Designing a nanobody against a TusA family sulfurtransferase

The target is a TusA family sulfurtransferase from Natrialbaceae, or possibly one domain of it. The binding site lies mostly on helices, with an adjoining piece of loop.

Target sequence: MTDARNPDVTIDSRDASCPGPLIDLIGKVKGLDAGTVVELQPTERNSTTDVPEWLEEAGYDLVDIEERNEYWSIYLEVN

Starting nanobody: QVQLVESGGGLVQAGGSLRLSCAASGSFSEFLGMGWYRQAPGKQRELVAAIISEVFIIYADSVKGRFTISRDNAKNTVYLQMNSLKPGDTAVYYCNLSALEGDEIVEYWGQGTQVTVSS

Computed backbone of the complex, before any changes:
Amino acid sequence: MTDARNPDVTIDSRDASCPGPLIDLIGKVKGLDAGTVVELQPTERNSTTDVPEWLEEAGYDLVDIEERNEYWSIYLEVN
Amino acid sequence: QVQLVESGGGLVQAGGSLRLSCAASGSFSEFLGMGWYRQAPGKQRELVAAIISEVFIIYADSVKGRFTISRDNAKNTVYLQMNSLKPGDTAVYYCNLSALEGDEIVEYWGQGTQVTVSS
Repeated sequence: MTDARNPDVTIDSRDASCPGPLIDLIGKVKGLDAGTVVELQPTERNSTTDVPEWLEEAGYDLVDIEERNEYWSIYLEVN
Repeated sequence: QVQLVESGGGLVQAGGSLRLSCAASGSFSEFLGMGWYRQAPGKQRELVAAIISEVFIIYADSVKGRFTISRDNAKNTVYLQMNSLKPGDTAVYYCNLSALEGDEIVEYWGQGTQVTVSS
């Protein structure tokens, strides 16, 4: 059973400030197979705007964004 | 193995303009991003503007409409055109370059250039 909130890879960017989380994501997805679900964990609200915008330009699929206690979980699928 | 050299800082009156340059020398594998950060006394370093990948540009809200980032890929140089400067823009401005080297992200930082905006 595949669930969008059960990611194959988690990228912890909670210590990074913008645009660090996006840089982390871009660097990591280059080595991932199509169909991989990635969770990115930024702490700044700007990432919840910048990351989806980049995903659309790059052609990746945004799956979901969840607000957590002290960070966000952004889920995407590598195509 | 990458060195970043900032230039173009200085003292300017409010409402004025400055253009910062950041030249990257040396070699790096895969470009991820390049941009400008600033730090005022007693404050944390903050993003000003960045070019991500090759064309995706991010600006801090406080500088949108006033600052423009651009890149000359042939010279590995990024520029920050700063217009309508305000005293609140006073800070040391740092250039940053991120590259993918193997499976690791490597960051390079310049030494910074002072921008002072007087009222």

Residues are numbered sequentially along each chain, without an antibody numbering scheme, and belong to the nanobody unless marked as the target's. All structures and changes in binding here come from computation, not experiment. Each candidate is made from the running best, initially the starting nanobody, and compared with it.

1. What happens when I105K puts a positive charge in CDR3, where isoleucine rests against target I23 and D24? The mutation is predicted to be harmless, with no real gain, and the running best stays. Lysine forms a salt bridge with target D24 but gives up the packing, probably an even trade.

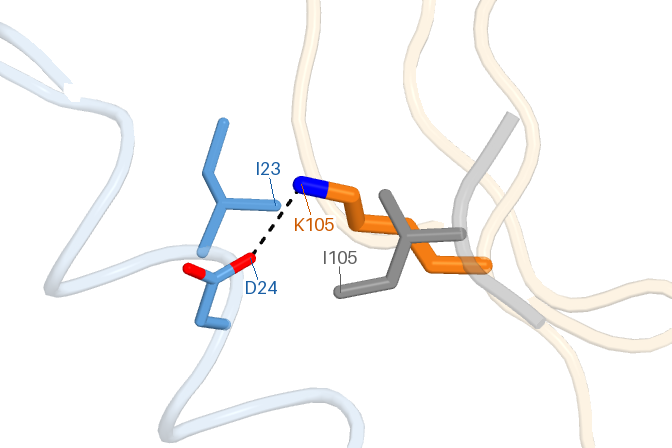
I105K beside target I23 and D24, with the old side chain in gray, the new one in orange and target residues in blue. In every panel, a dashed line is a polar contact in that particular model; the text goes by what most predictions agree on, which may be fewer bonds.

2. In CDR1, E30 packs against target K30 and forms a salt bridge with it. Does shortening it with E30D matter? The change is computed to be neutral and is not kept. Aspartate hardly reaches the lysine, suggesting that this bridge contributes little.

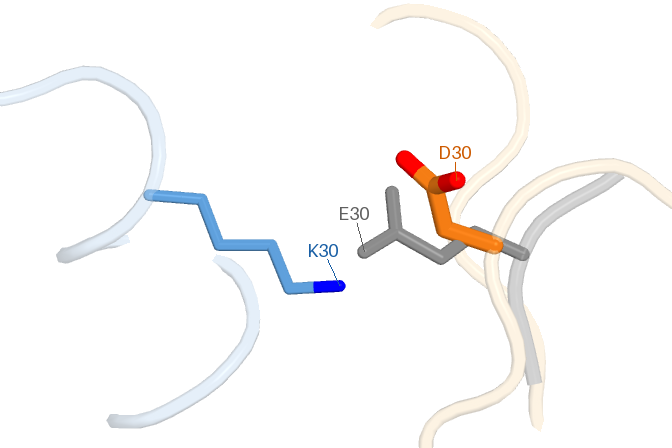
E30D with target K30.

3. What does S53G do, removing a CDR2 side chain that hydrogen bonds to target W54? It is predicted to be harmless, leaving the running best in place. The bond disappears, but L32 and I52 now pack against target I26, which may compensate.

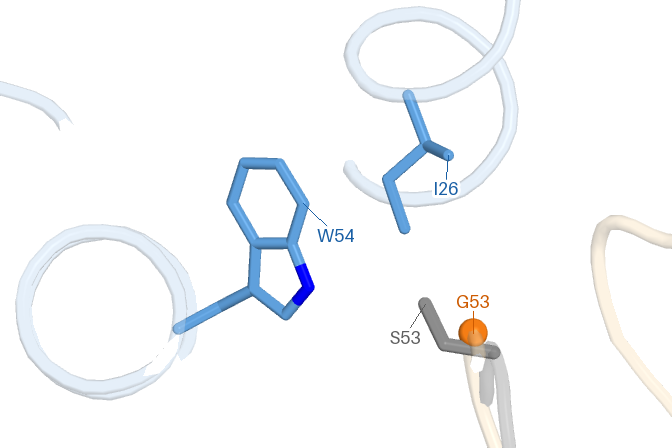
S53G with target I26 and W54.

4. L32 in CDR1 covers target I23 and G27, while F56 in CDR2 lies against target L22, E53, W54 and E57. How does the more polar pair L32E/F56H fare? It is computed to be unfavorable and is dropped. The nanobody shifts, E32 only grazes target I23, and H56 hydrogen bonds to target E57 while still touching target L22 and W54. Lost hydrophobic packing is a plausible cause, though neither mutation can be singled out.

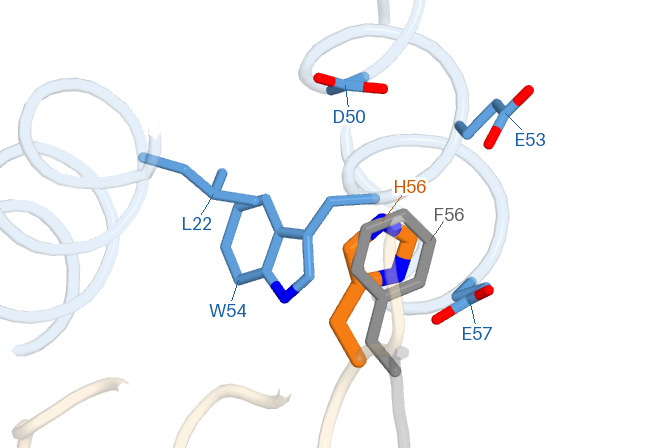
F56H among target L22, D50, E53, W54 and E57.

5. What about E30T/I52V/V55S? E30 pairs with target K30; in CDR2, I52 touches target P19, L22 and I23, and V55 has no lasting contact. The combination is predicted to be helpful and becomes the running best. T30 still packs against target K30, V52 adds target I26, and S55 remains free. The extra nonpolar contact may help, but the three mutations share the credit.

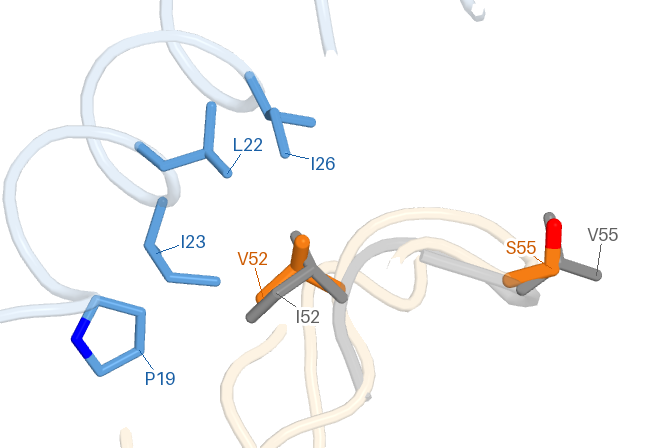
I52V and V55S, shown with target P19, L22, I23 and I26.

6. L32 now covers target I23, I26 and G27, its neighbor G33 grazes target I23, and F56 spans target L22, D50, E53, W54 and E57. What follows from L32R/G33S/F56N? The set is computed to be strongly unfavorable and is discarded. No reliable binding arrangement emerges, so there are no contacts to interpret, though losing two large hydrophobic side chains is a reasonable suspect.

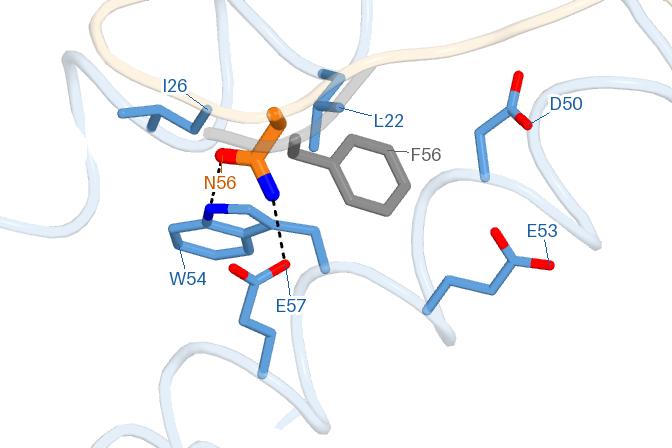
F56N with target L22, I26, D50, E53, W54 and E57.

7. How does L32F/I58K do, enlarging the leucine over target I23, I26 and G27 and charging a CDR2 position that touches target C18 and D50? It is predicted to be harmful and is set aside. K58 makes a salt bridge with target D50, but F32 only brushes target I23, and T30, Y37 and F56 each lose a contact. The bridge apparently cannot repay the lost packing.

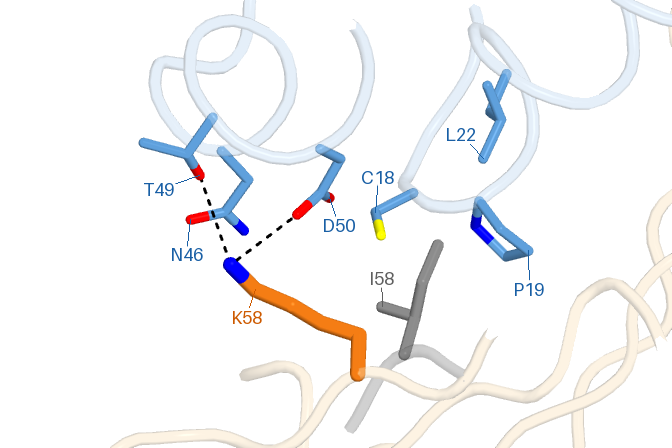
I58K with target C18, P19, L22, N46, T49 and D50.

8. S53 leans on target W54, F56 spans target L22 and the surface around target W54, and I58 meets target C18 and D50. Where does S53D/F56L/I58F leave the design? It is computed to be neutral, so the running best stands. L56 retains only target W54, while F58 spreads over target C18, P19, L22 and D50. D53 hydrogen bonds to target W54 and touches target I26. These gains may offset the losses at position 56.

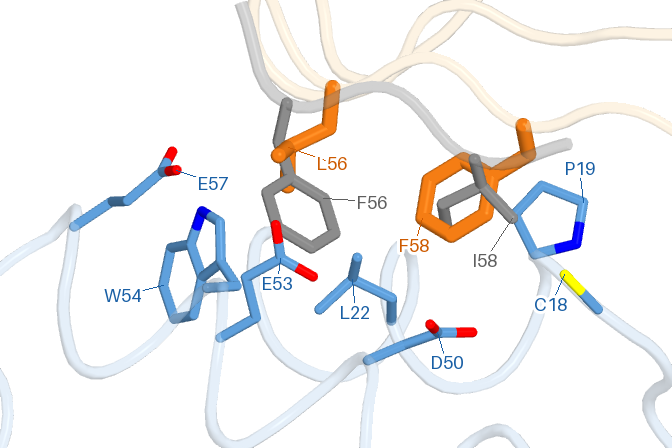
I58F and F56L with target C18, P19, L22, D50, E53, W54 and E57.

9. What does added bulk do in T30Q/G33M/S53W, where the old residues touch target K30, I23 (faintly) and W54, respectively? The candidate is predicted to be harmful and is not kept. Q30 retains target K30, M33 reaches target P19 and I23, and W53 turns to target I26 and K30. Meanwhile L32, Y37 and V52 each lose a contact, so the larger side chains may be displacing their neighbors.

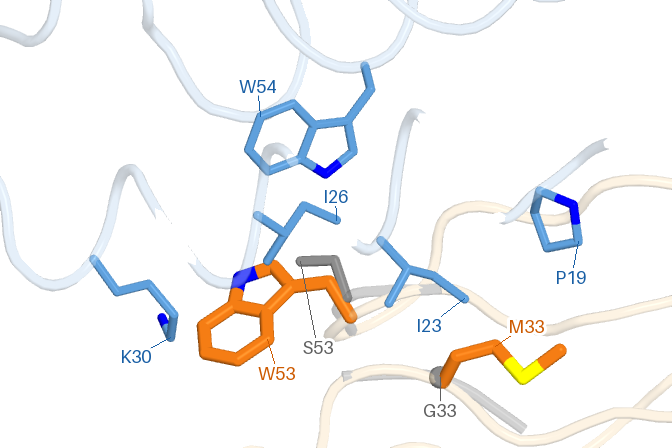
S53W and G33M with target P19, I23, I26, K30 and W54.

10. A50 in CDR2 scarcely reaches target P19. What is the effect of A50I? This mutation is computed to be favorable and joins the running best. Isoleucine packs against the proline ring, probably filling space that alanine left empty. S53 also recovers its hydrogen bond to target W54, although V52 and I58 give up some contacts.

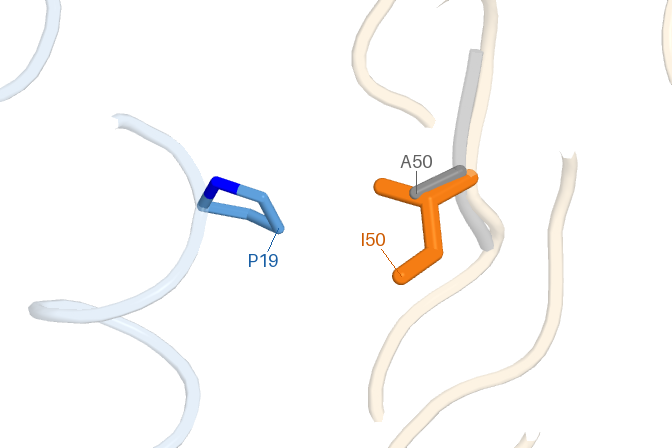
A50I beside target P19.

11. V52 now touches target I23 and I26, and S53 packs against and hydrogen bonds to target W54. How does V52L/S53D compare? The pair is predicted to be helpful and is carried forward. L52 adds target L22, while D53 keeps its hold on target W54, touches target I26 and forms a salt bridge with target K30. S55 also gains a hydrogen bond to target E57. Fuller packing and a well-placed charge could both contribute.

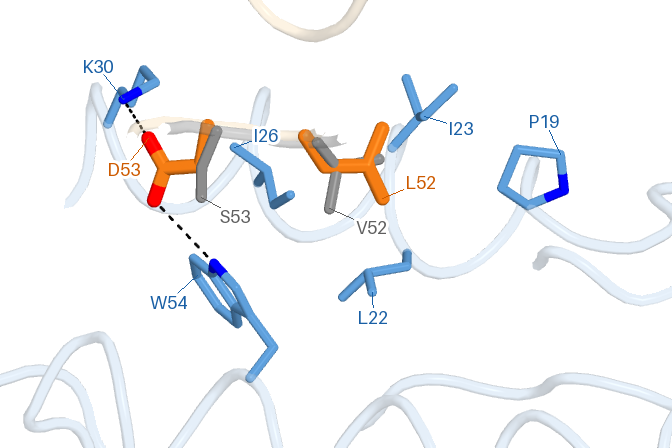
V52L and S53D with target P19, L22, I23, I26, K30 and W54.

12. What comes of L32M/S55V/I58V, given that L32 covers target I23, I26, G27 and K30, S55 bonds to target E57, and I58 touches target C18 and D50? The result is computed to be unfavorable, and the running best is unchanged. M32 loses target I23, V55 cannot make the hydrogen bond, and the shorter V58 misses target C18. These small losses probably add up.

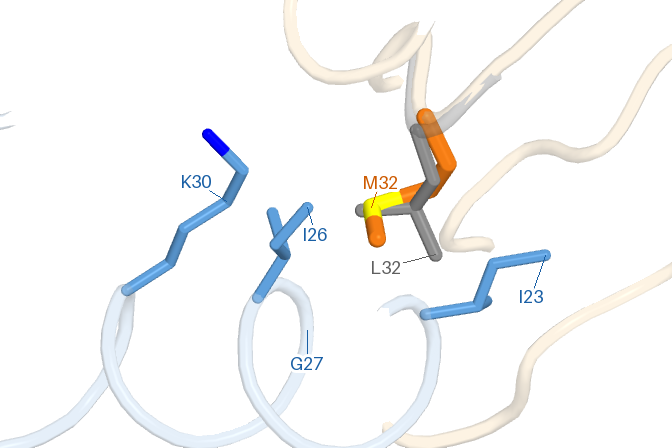
L32M with target I23, I26, G27 and K30.

13. T30 rests on target K30, I50 on target P19, and D53 engages target I26, K30 and W54. What does T30D/I50A/D53G do? It is predicted to be harmful and is dropped. D30 touches target K30 without replacing the lost salt bridge, A50 loses the proline, and G53 only grazes target I26. Glycine was tolerated at position 53 earlier, but aspartate likely offers more to lose than serine did.

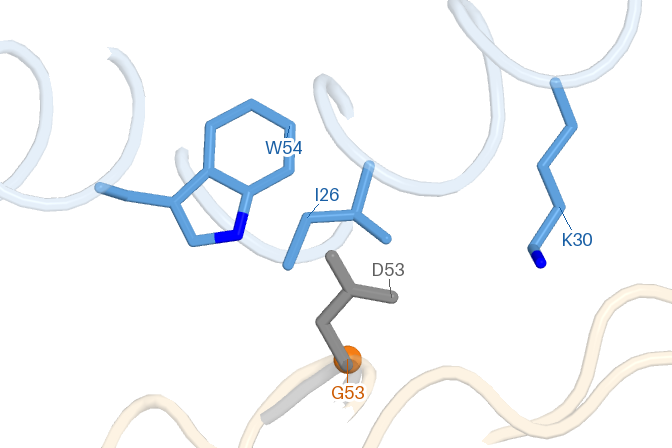
D53G with target I26, K30 and W54.

14. How about L52V/D53G/S98D? L52 touches target L22, I23 and I26, D53 holds target I26, K30 and W54, and S98 in CDR3 sits against target I23. This set is computed to be strongly unfavorable and is discarded. V52 keeps the same partners, but the salt bridge and hydrogen bond at position 53 vanish, and Y37, S55 and I58 lose contacts. D98 presses a charge against nonpolar target I23, which may add to the cost.

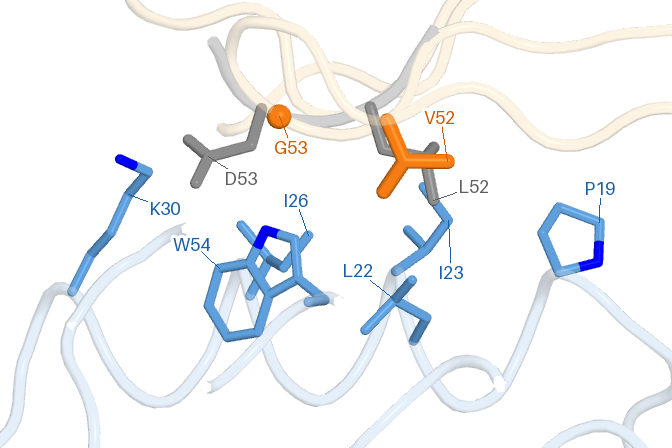
L52V and D53G with target P19, L22, I23, I26, K30 and W54.

15. F56 lies across target L22, D50, E53, W54 and E57. What if F56V is the only mutation? It is predicted to be very harmful and is not adopted. Valine reaches only target E53 and W54, and both L52 and S55 lose a contact. A small hydrophobic group seems unable to cover this broad surface.

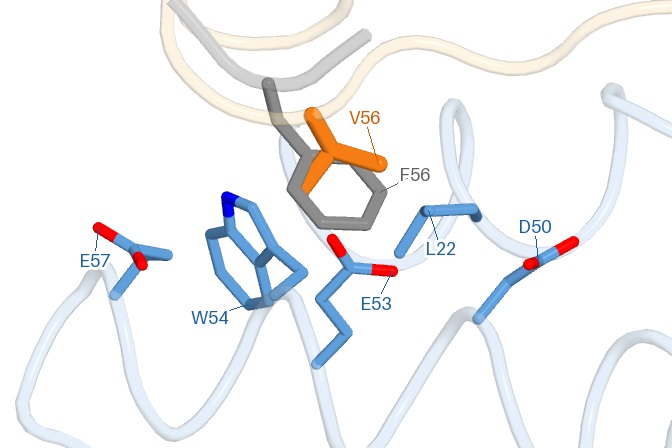
F56V among target L22, D50, E53, W54 and E57.

16. How does F56L fare on that same surface? Leucine is computed to be unfavorable, though less so than valine, and phenylalanine stays. It too touches only target E53 and W54, again suggesting too little coverage. Its tolerance in candidate 8 may have depended on the accompanying mutations, such as the ring at position 58.

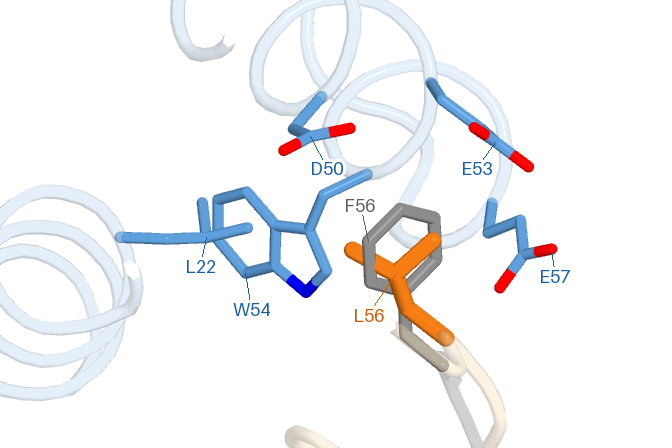
F56L among target L22, D50, E53, W54 and E57.

17. D53 engages target I26, K30 and W54, while in CDR3, L100 covers target G27 and I105 meets target I23 and D24. What is the effect of D53E/L100P/I105D? The trio is predicted to be very harmful and is left behind. E53 preserves the aspartate's interactions, but P100 loses contact and D105 sits near the like charge of target D24. Repulsion and lost CDR3 packing are the likelier causes, although neither is isolated.

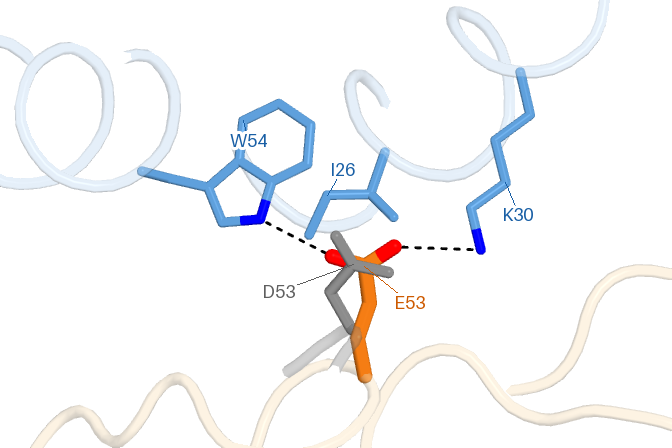
D53E with target I26, K30 and W54.

18. Besides target L22 and W54, F56 touches the acidic target residues D50, E53 and E57. What does F56R make of this setting? Arginine is computed to be unfavorable, so the running best holds. It forms salt bridges with all three acids but abandons target L22 and W54, and S55 loses its hydrogen bond. Charge pairs at the surface compete with water and apparently cannot replace the ring's packing.

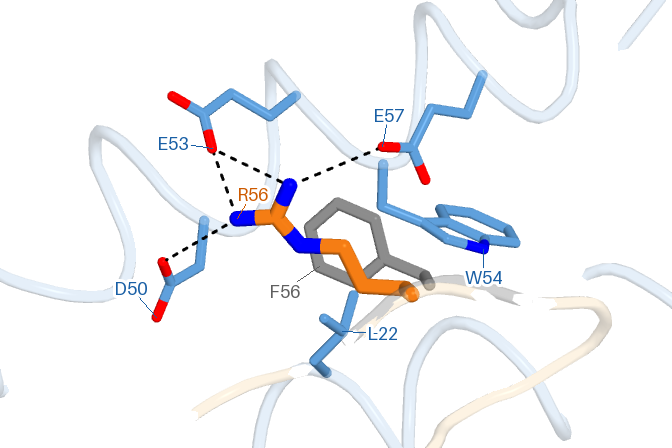
F56R among target L22, D50, E53, W54 and E57.

19. I50 packs against target P19. Does it matter if I50L moves the side chain's branch point? The swap is predicted to be harmful, and isoleucine remains. Leucine still touches the proline, but L32 loses target I23 and I58 loses target C18 and D50. Shape at this position may influence how the surrounding residues settle.

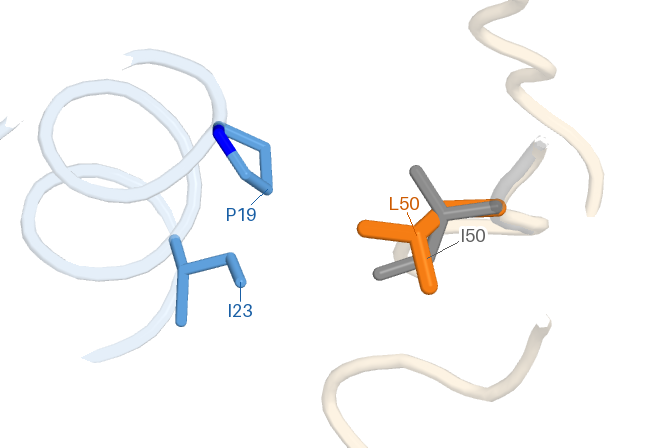
I50L with target P19 and I23.

The overall best is candidate 11, which differs from the start by E30T/A50I/I52L/S53D/V55S. Its predicted binding is far better than the starting nanobody's, and its interface is modelled with confidence.

Final sequence: QVQLVESGGGLVQAGGSLRLSCAASGSFSTFLGMGWYRQAPGKQRELVAIILDESFIIYADSVKGRFTISRDNAKNTVYLQMNSLKPGDTAVYYCNLSALEGDEIVEYWGQGTQVTVSS

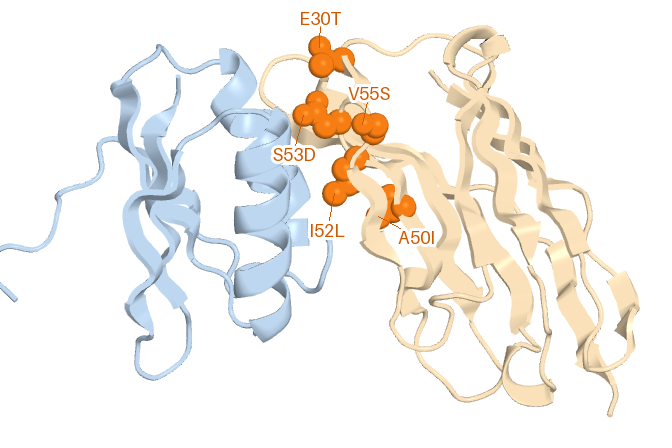
The whole final complex, with the target in pale blue, the nanobody in pale orange and side chains that differ from the start as orange spheres.

For this target, the predictions favor well-fitted hydrophobic packing, led by CDR2. They favor phenylalanine at position 56, across target L22 and W54 and the neighboring acids, and isoleucine at 50, joining framework residues Y37 and L47 on target P19. With less direct evidence, they support leucines at 32 and 52 around target I23 and I26, and I58 against target C18 and D50. Around this core, the best design uses an acid at 53 to engage target K30 and W54, serine at 55 to bond with target E57, and CDR3 to cover target I23, D24 and G27.

The predictions argue against shrinking or charging F56 on its own, and against alanine or leucine in place of I50. From combined mutations, they also caution against charge at 32, extra bulk at 33 and 53, and acids at 98 or 105. Wherever a new salt bridge comes at the expense of packing, predicted binding fails to improve.